The target here is the copper chaperone PCu(A)C from Paracoccaceae, one of a family of bacterial proteins that help deliver copper to cytochrome oxidase. Everything below, structures and binding effects alike, is computed; nothing has been measured.

Target sequence: MKQRSLISAAAAMVVLGAAATQAQEASAPGLEISGGFFRAAPMAGGNGAGFVTIHSTGPADVLLAFSTPACERPELHTHLNEDGIMKMRQVPSIEVPAGGNAVLQPGGLHLMCIGLTAKLAMGDLVPVTLEFQNAGKVEVNLPVKGPGAMN

The starting design is a small helical protein of 93 residues.

Starting binder sequence: NPGETEEERNARFIKQLREVEKLVEEGRVDEAFELFKRAGGQQPPKYKQALWYLFDALFELENAQKVGAEEEDLEEYRKQVKKEIKELIKLLQ

Folding the sequences together gives this model.
């Protein structure tokens, strides 16, 4: 049975474990969700900004929406420079390239919450459902980090 | 501006960033943010990351002010704006 000790070592190896996830990681067939967080926000009714990396291990997919009990109006947003003016704009979806990454990060694409239902304090976990065109709904818990956090 | 060197553009932008900081200190965050959106939008791509970090800091400060955050929380957001201004100015010098 000592293939089992290597199985425990292999369970420590990424190769074995679709289930070997961190608290804020998730997976679905063909997708890996990692590196996610929300910035702290001082009160209900304000806006929240969330970030996450989405990796496809196979076919392309499309992030269509997110939802969370923490947010009344979740939107997908991007930063852009339009005619020499810095702006933020809602986008209808975010493409996940085949075998590649969609990176939602400060200064780029992000999860925007308009109308937080509660304060987001450091150390909180925000349950988020990501809705993909092909993979369907994928659930992840995103930690809350300090105001102005970049990663 | 035609004929302007990078050093001259940076010097002008630093003055605009000092005005953004002044407006923030005066509680005129909407005016600060509008100034920065236009001034920052004219900057070359090599400053992109620092520009968007400051954009986000101003956005969050503006939002916190609109929703009536307590002064203690507003001061934390103002400190973050000042930090990002300082870091951007370092790159411009």
């Amino acid at each position: 049975m000592k293939q089992r000790s290597l199985i425990s070592a292999a369970a420590a190896m990424v190769v074995l474990g679709a289930a070997a996830t961190q608290a804020q990681e998730a997976s679905a067939p063909g997708l890996e969700i990692s590196g996610g967080f929300f910035r702290a926000a001082p009160m209900a009714g304000g806006n929240g900004a969330g970030f996450v990396t989405i990796h496809s291990t196979g076919p392309a997919d499309v992030l269509l929406a997110f939802s969370t009990p923490a947010c009344e109006r979740p939107e997908l947003h991007t930063h852009l420079n339009e005619d020499g003016i810095m702006k933020m704009r809602q986008v209808p979806s975010i493409e996940v390239p085949a075998g590649g990454n969609a990176v939602l990060q400060p200064g780029g694409l992000h999860l925007m919450c308009i109308g937080l239902t509660a304060k987001l304090a450091m150390g909180d976990l925000v349950p988020v459902t990501l809705e993909f065109q092909n993979a369907g709904k994928v659930e992840v818990n995103l930690p809350v980090k300090g105001p102005g956090a970049m990663n | 501006n035609p004929g302007e060197t990078e050093e001259e553009r940076n010097a002008r932008f630093i003055k605009q960033l000092r005005e953004v900081e002044k407006l923030v200190e005066e509680g005129r965050v909407d005016e600060a943010f509008e100034l920065f959106k236009r001034a920052g939008g004219q900057q070359p791509p090599k400053y992109k990351q620092a520009l968007w970090y400051l954009f986000d800091a101003l956005f969050e400060l503006e939002n916190a002010q609109k929703v009536g955050a307590e002064e203690e929380d507003l001061e934390e957001y103002r400190k973050q704006v000042k930090k990002e201004i300082k870091e951007l100015i370092k790159l411009l010098q």

Three of its helices meet the target. Helix 2 runs beside a target strand: the binder's K37 pairs backbone to backbone with M86, the backbone of G41 hydrogen-bonds to N81, and the side chain of Q42 reaches the backbone of G84. Helix 3 supplies the centre. Its W52 and F55 lie over the target's H79, M86 and K87, F59 covers M88 and M112, and the acids D56 and E60 both form salt bridges with R39. Further along, N63 meets G46 and N47, and V67 meets M43 and G46. Helix 4 adds D73 and Y77 against P42. Each trial below changes the best design so far, called the parent.

## Trial 1: K37W and W52Y

Two changes come together. K37, on helix 2, pairs with the backbone of M86. W52, on helix 3, covers H79, L80, M86, K87 and G107. Each is replaced by a different aromatic residue.

The double change is a far poorer predicted binder, so the starting design remains the parent. W37 keeps the backbone pairing and adds contacts with I85 and M86. Y52 gains a hydrogen bond to the backbone of L80 but loses K87. The listed contacts don't explain so large a drop, and the two changes can't be separated here.

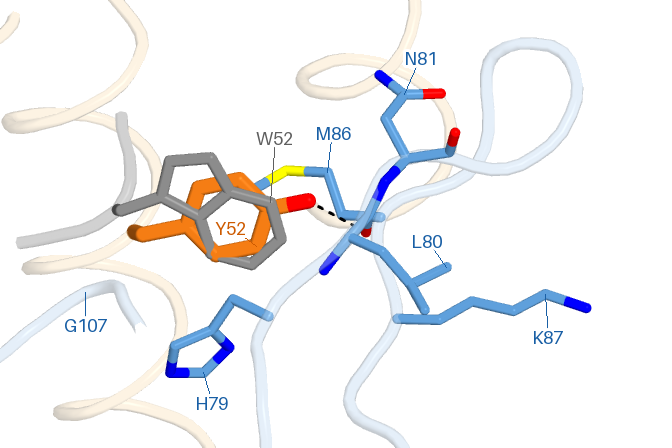
Close-up of W52Y, with the old side chain in gray, the new one in orange and the target's H79, L80, N81, M86, K87 and G107 in blue. In every panel, a dashed line is a polar contact in that particular model; a bond that most other predictions lack is treated as absent in the text.

## Trial 2: N63S

N63, on helix 3, rests on the target's G46 and N47 and hydrogen-bonds to N47. Serine is smaller but still polar.

The predicted effect is close to nil, and the parent stays. S63 only grazes N47, while the neighbouring F59 now touches that residue. This new contact may make up for the lost one.

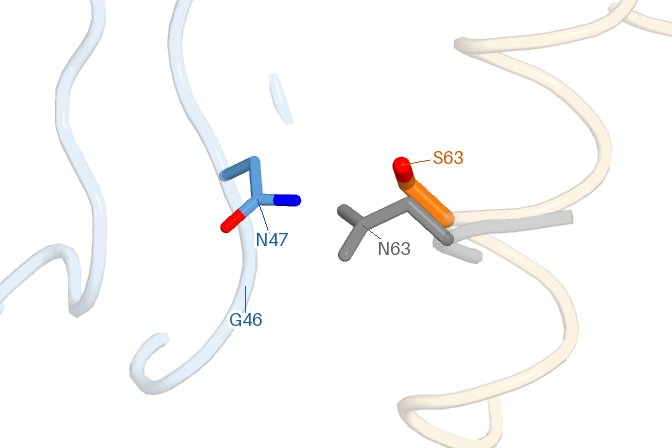
Close-up of N63S beside the target's G46 and N47.

## Trial 3: Q42N and F55R

Q42, on helix 2, hydrogen-bonds to the backbone of G84; asparagine is one carbon shorter. F55, in the middle of helix 3, covers H79, M86, K87 and M88; arginine replaces its ring with a long, charged chain.

By the score this pair is far inferior, and the parent is unchanged. N42 hardly reaches G84. R55 hydrogen-bonds to the backbone of M86 but loses H79, K87 and M88. Putting a positive charge where an aromatic ring sat, close to the target's own K87, is a plausible cause, though Q42N may share the blame.

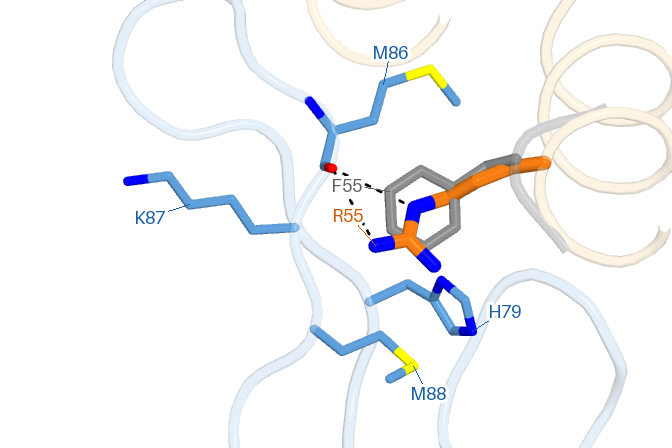
Close-up of F55R with the target's H79, M86, K87 and M88.

## Trial 4: G41Q

G41 has no side chain, and its backbone hydrogen-bonds to the target's N81. Glutamine adds a long polar side chain at this spot on helix 2.

The change is predicted to bind more weakly, and the parent stays. Q41 touches N81, G84 and I85, but the backbone bond to N81 is gone, as are the hydrogen bonds from Q42 to G84 and from D56 to G107. Probably the added bulk disturbs a close fit between helix and strand.

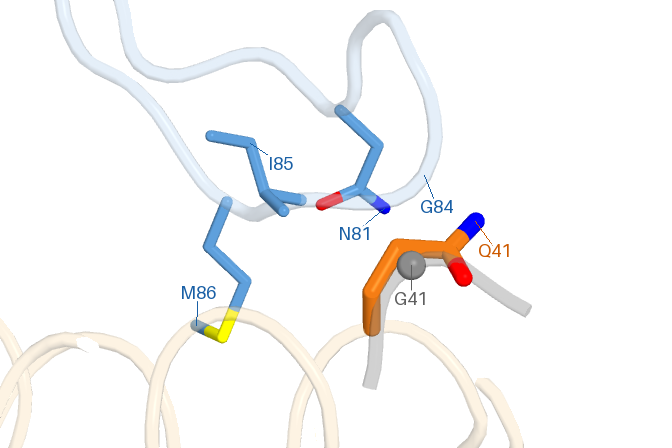
Close-up of G41Q with the target's N81, G84, I85 and M86.

## Trial 5: G41I and F59H

The same glycine now becomes isoleucine, which is bulky and greasy. Alongside it, F59 of helix 3, which covers M88 and M112, becomes histidine, a smaller and more polar ring.

The result is a poorer predicted binder, and the parent carries on. The whole pose shifts. I41 touches N81, G84 and I85 without the backbone bond to N81, and H59 keeps M88 but loses M112. Bulk at position 41 again accompanies the loss of that bond, but F59H could also contribute.

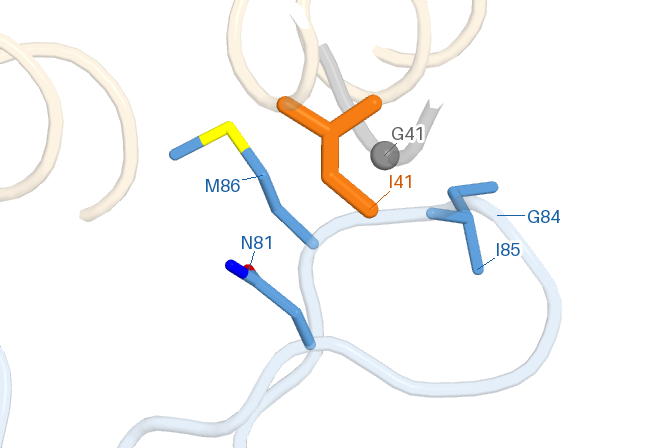
Close-up of G41I with the target's N81, G84, I85 and M86.

## Trial 6: E62Q

E62, on helix 3, has no steady contact with the target. Glutamine keeps nearly the same shape and removes the negative charge.

The score barely distinguishes the two, so the parent is kept. Q62 makes no steady contact either, which fits a position that faces away from the interface.

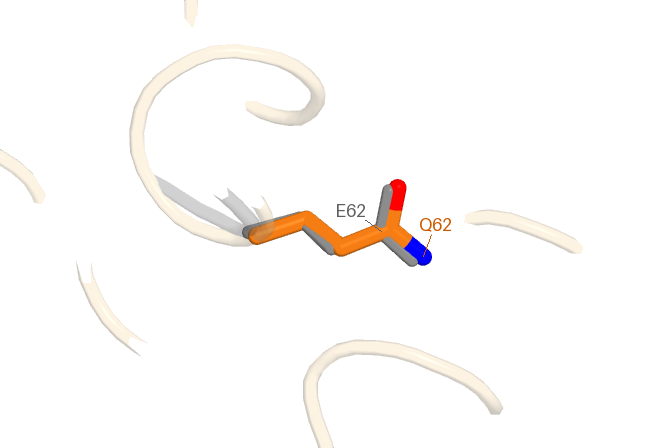
Close-up of E62Q, where no target residue is close enough to be drawn.

## Trial 7: E60V

E60, on helix 3, forms a salt bridge with the target's R39. Valine is uncharged and cannot.

Predicted binding holds about level, and the parent stays. V60 has no steady contact, though F59 picks up N47. D56 still holds a salt bridge with R39, which may be why the loss costs so little.

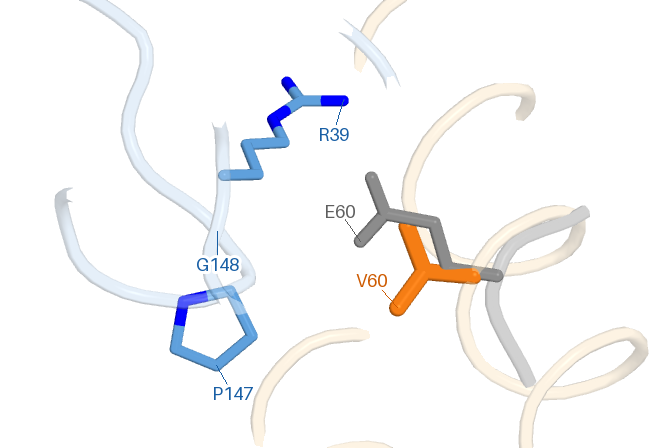
Close-up of E60V with the target's R39, P147 and G148.

## Trial 8: Y53N

Y53, on helix 3, lays its ring against M150, near the end of the target chain. Asparagine is much smaller and more polar.

This is a better predicted binder, and the design with N53 becomes the parent. The gain comes despite fewer contacts: N53 only brushes M150, D56 loses its hydrogen bond to the backbone of G107, and D73 moves off P42. The contacts don't account for it; perhaps a large ring is simply poorly placed here.

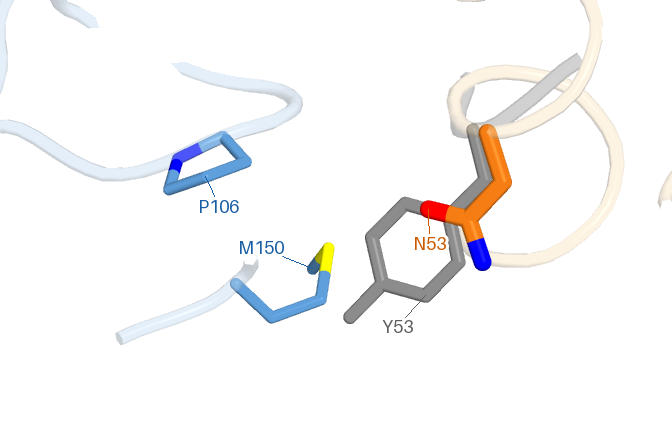
Close-up of Y53N with the target's P106 and M150.

## Trial 9: E34D

E34, on helix 2, has no steady contact with the target. Aspartate keeps the charge on a shorter side chain.

The two designs are predicted to bind equally well, near enough, and the parent stays. D34 also touches nothing steadily, so little change is expected.

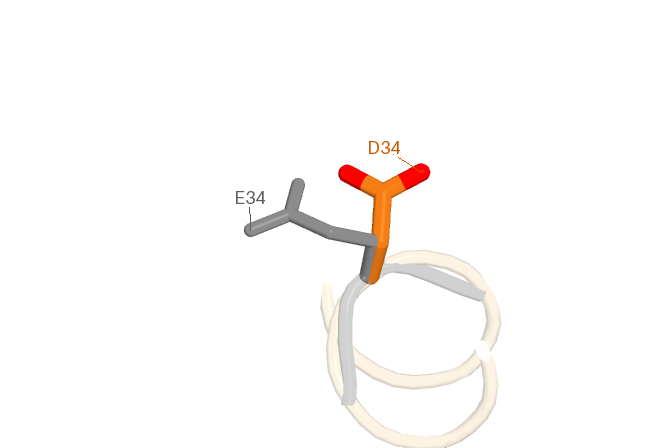
Close-up of E34D, where no target residue is close enough to be drawn.

## Trial 10: A69M

A69 lies in the loop between helices 3 and 4, against the target's P42. Methionine is longer and more flexible.

No clear difference appears in the score, and A69 is retained. M69 leaves P42 for M43. Elsewhere N53 gains a hydrogen bond to R39 and E60 touches N47, while N63 loses its packing there. One greasy contact seems to be traded for another.

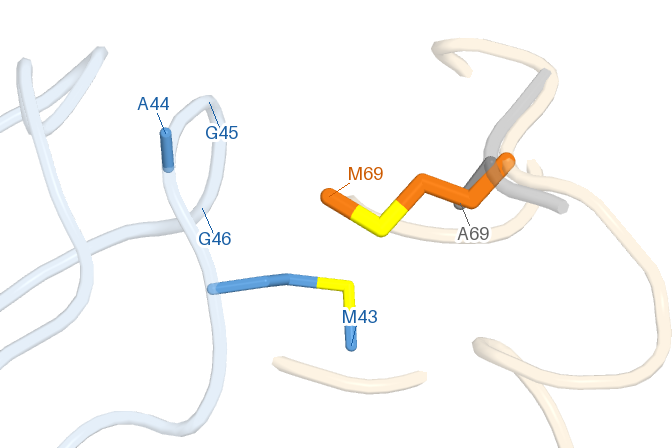
Close-up of A69M, with the old binder laid onto the new pose, and the target's M43, A44, G45 and G46.

## Trial 11: K37W

This change from the first trial returns, now alone. K37 still pairs backbone to backbone with M86.

On its own it is far inferior by the score, and K37 stays in the parent. W37 touches M86 but loses the backbone pairing. In the first trial that pairing survived and the result was just as bad, so its loss can't be the whole story. The bulk of tryptophan beside the strand is a likelier common cause.

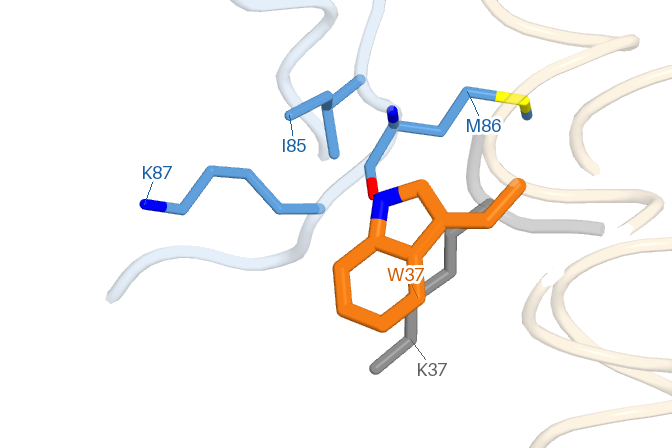
Close-up of K37W with the target's I85, M86 and K87.

## Trial 12: N53F

N53, brought in by Y53N, only brushes M150. Phenylalanine puts an aromatic ring back, without tyrosine's hydroxyl.

The predicted effect is negative, and N53 stays. F53 does pack against M150, yet that contact doesn't pay. With tyrosine also inferior to asparagine, a large ring appears unwelcome here.

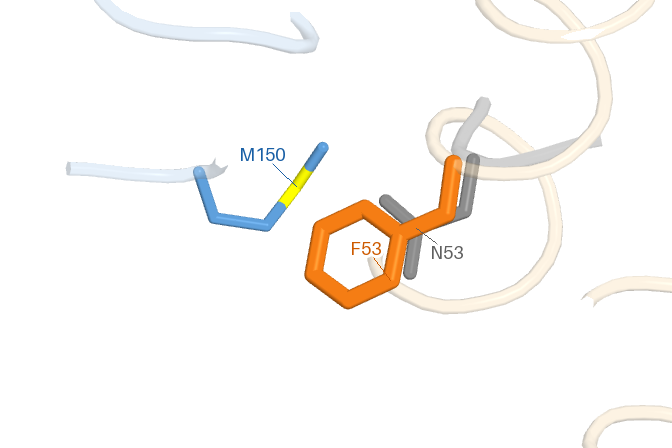
Close-up of N53F with the target's M150.

## Trial 13: G40Y

G40, on helix 2, lies just within reach of M86. Tyrosine adds a large aromatic side chain.

Predicted binding is about the same, and the parent stays. Y40 scarcely touches M86 either. Q49 gains a hydrogen bond to the backbone of P106, while Q42 loses the one to G84, so gains and losses may cancel.

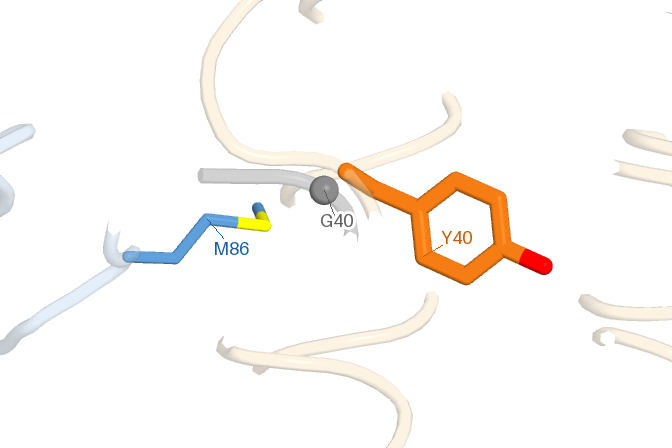
Close-up of G40Y with the target's M86.

## Trial 14: W52F

W52 covers the target's H79, L80, M86 and G107 in the current parent. Phenylalanine is a smaller aromatic.

The swap leaves the score roughly where it was, and W52 is kept. F52 touches the same four residues, which suggests that a greasy aromatic matters more here than tryptophan's extra size.

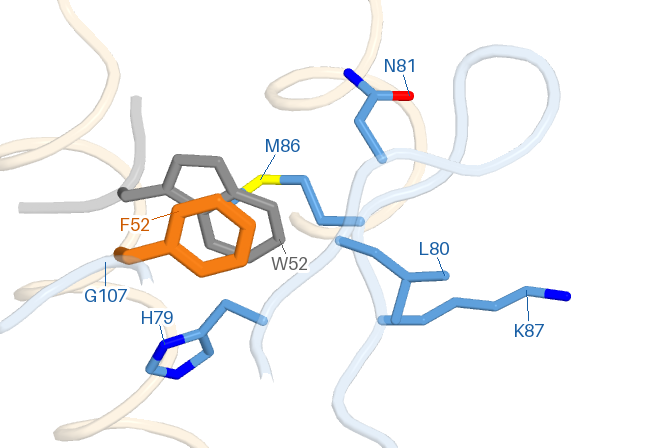
Close-up of W52F with the target's H79, L80, N81, M86, K87 and G107.

## Trial 15: N63S

This change is tried again, now beside N53. N63 packs on N47 and hydrogen-bonds to its backbone.

This time it is superior by the score, and S63 joins N53 in the parent. S63 itself only grazes N47, but D73 packs on P42 and Y77 hydrogen-bonds to the backbone of A40. Those helix 4 contacts may help; why the benefit appears only in this background is unclear.

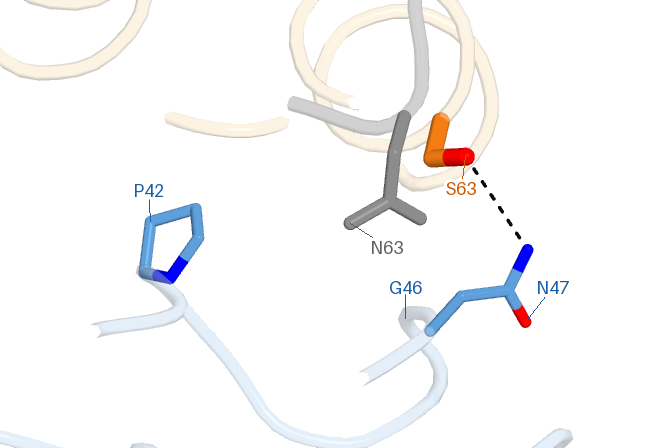
Close-up of N63S with the target's P42, G46 and N47.

## Trial 16: W52E and F59M

W52 again covers H79, L80, M86 and G107, and glutamate puts a negative charge there. F59, which touches N47, M88 and M112, becomes methionine, greasy but not aromatic.

Together they make a poorer predicted binder, and the parent is unchanged. E52 keeps H79 and G107 but loses L80 and M86; M59 keeps both methionines but loses N47. A charged side chain suits a greasy patch badly, though the share of each change is unknown.

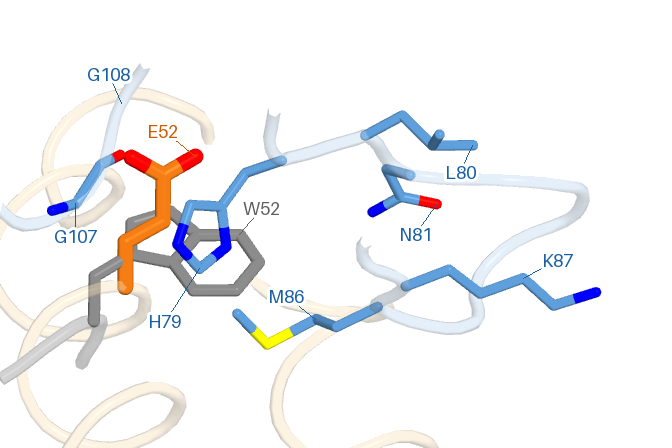
Close-up of W52E with the target's H79, L80, N81, M86, K87, G107 and G108.

## Trial 17: F36L and E84R

F36, on helix 2, packs on M86; leucine is greasy but smaller. E84, on helix 4, has no steady contact, and arginine reverses its charge.

The pair is predicted to bind more tightly, and both changes enter the parent. L36 hardly meets M86, whereas R84 hydrogen-bonds to the backbone of G148. That new bond is a plausible source of the gain, but neither change is tested alone.

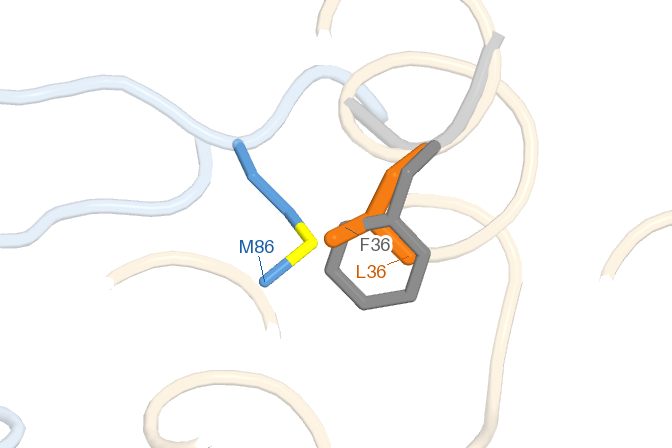
Close-up of F36L with the target's M86.

## Trial 18: D56R

D56, on helix 3, forms a salt bridge with the target's R39 and hydrogen-bonds to H79. Arginine reverses its charge.

The change is far poorer in predicted binding, and D56 stays. The model no longer places the binder with any confidence, so no new contacts can be read. Two positive charges facing each other would be expected to repel.

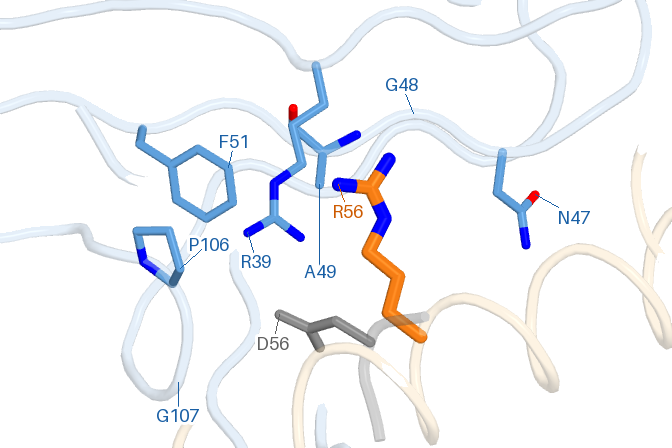
Close-up of D56R with the target's R39, N47, G48, A49, F51, P106 and G107.

## The final design

The best design carries Y53N, N63S, F36L and E84R, and is a far better predicted binder than the start.

Final binder sequence: NPGETEEERNARFIKQLREVEKLVEEGRVDEAFELLKRAGGQQPPKYKQALWNLFDALFELESAQKVGAEEEDLEEYRKQVKKRIKELIKLLQ

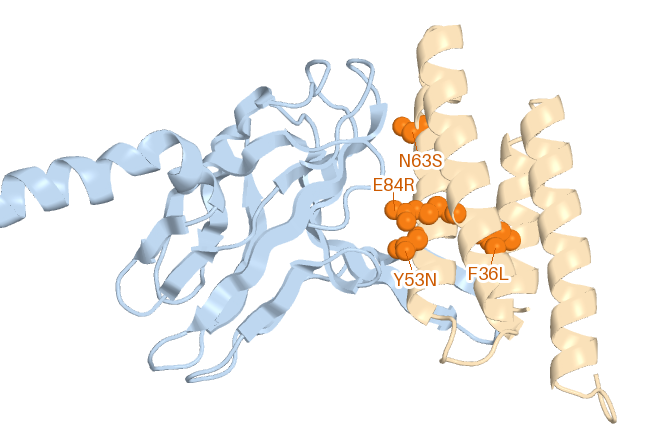
The whole final complex, with the target in pale blue, the binder in pale orange and the side chains that differ from the start as orange spheres.

## What this target wants from a binder

The predictions favor a slim helix 2 beside the strand around M86. Position 37 should avoid tryptophan, and position 41 is best left as glycine, since both larger residues tried there accompany a loss, one of them alongside another change.

In the centre, position 52 wants a greasy aromatic: tryptophan and phenylalanine do equally well, while glutamate appears in a losing pair. Phenylalanine at 55 and 59 is the safer choice, though its replacements were tried only in combination. Position 56 needs a negative charge to meet R39, and arginine there is the thing to avoid. The second acid, at 60, looks dispensable.

At the edges, more contact isn't always better. Position 53 favors small, polar asparagine over large rings, and position 63 accepts serine, with a benefit seen only once N53 is in place. Arginine at 84 may add a useful hold on G148, but it arrives with leucine at 36, so the credit remains open.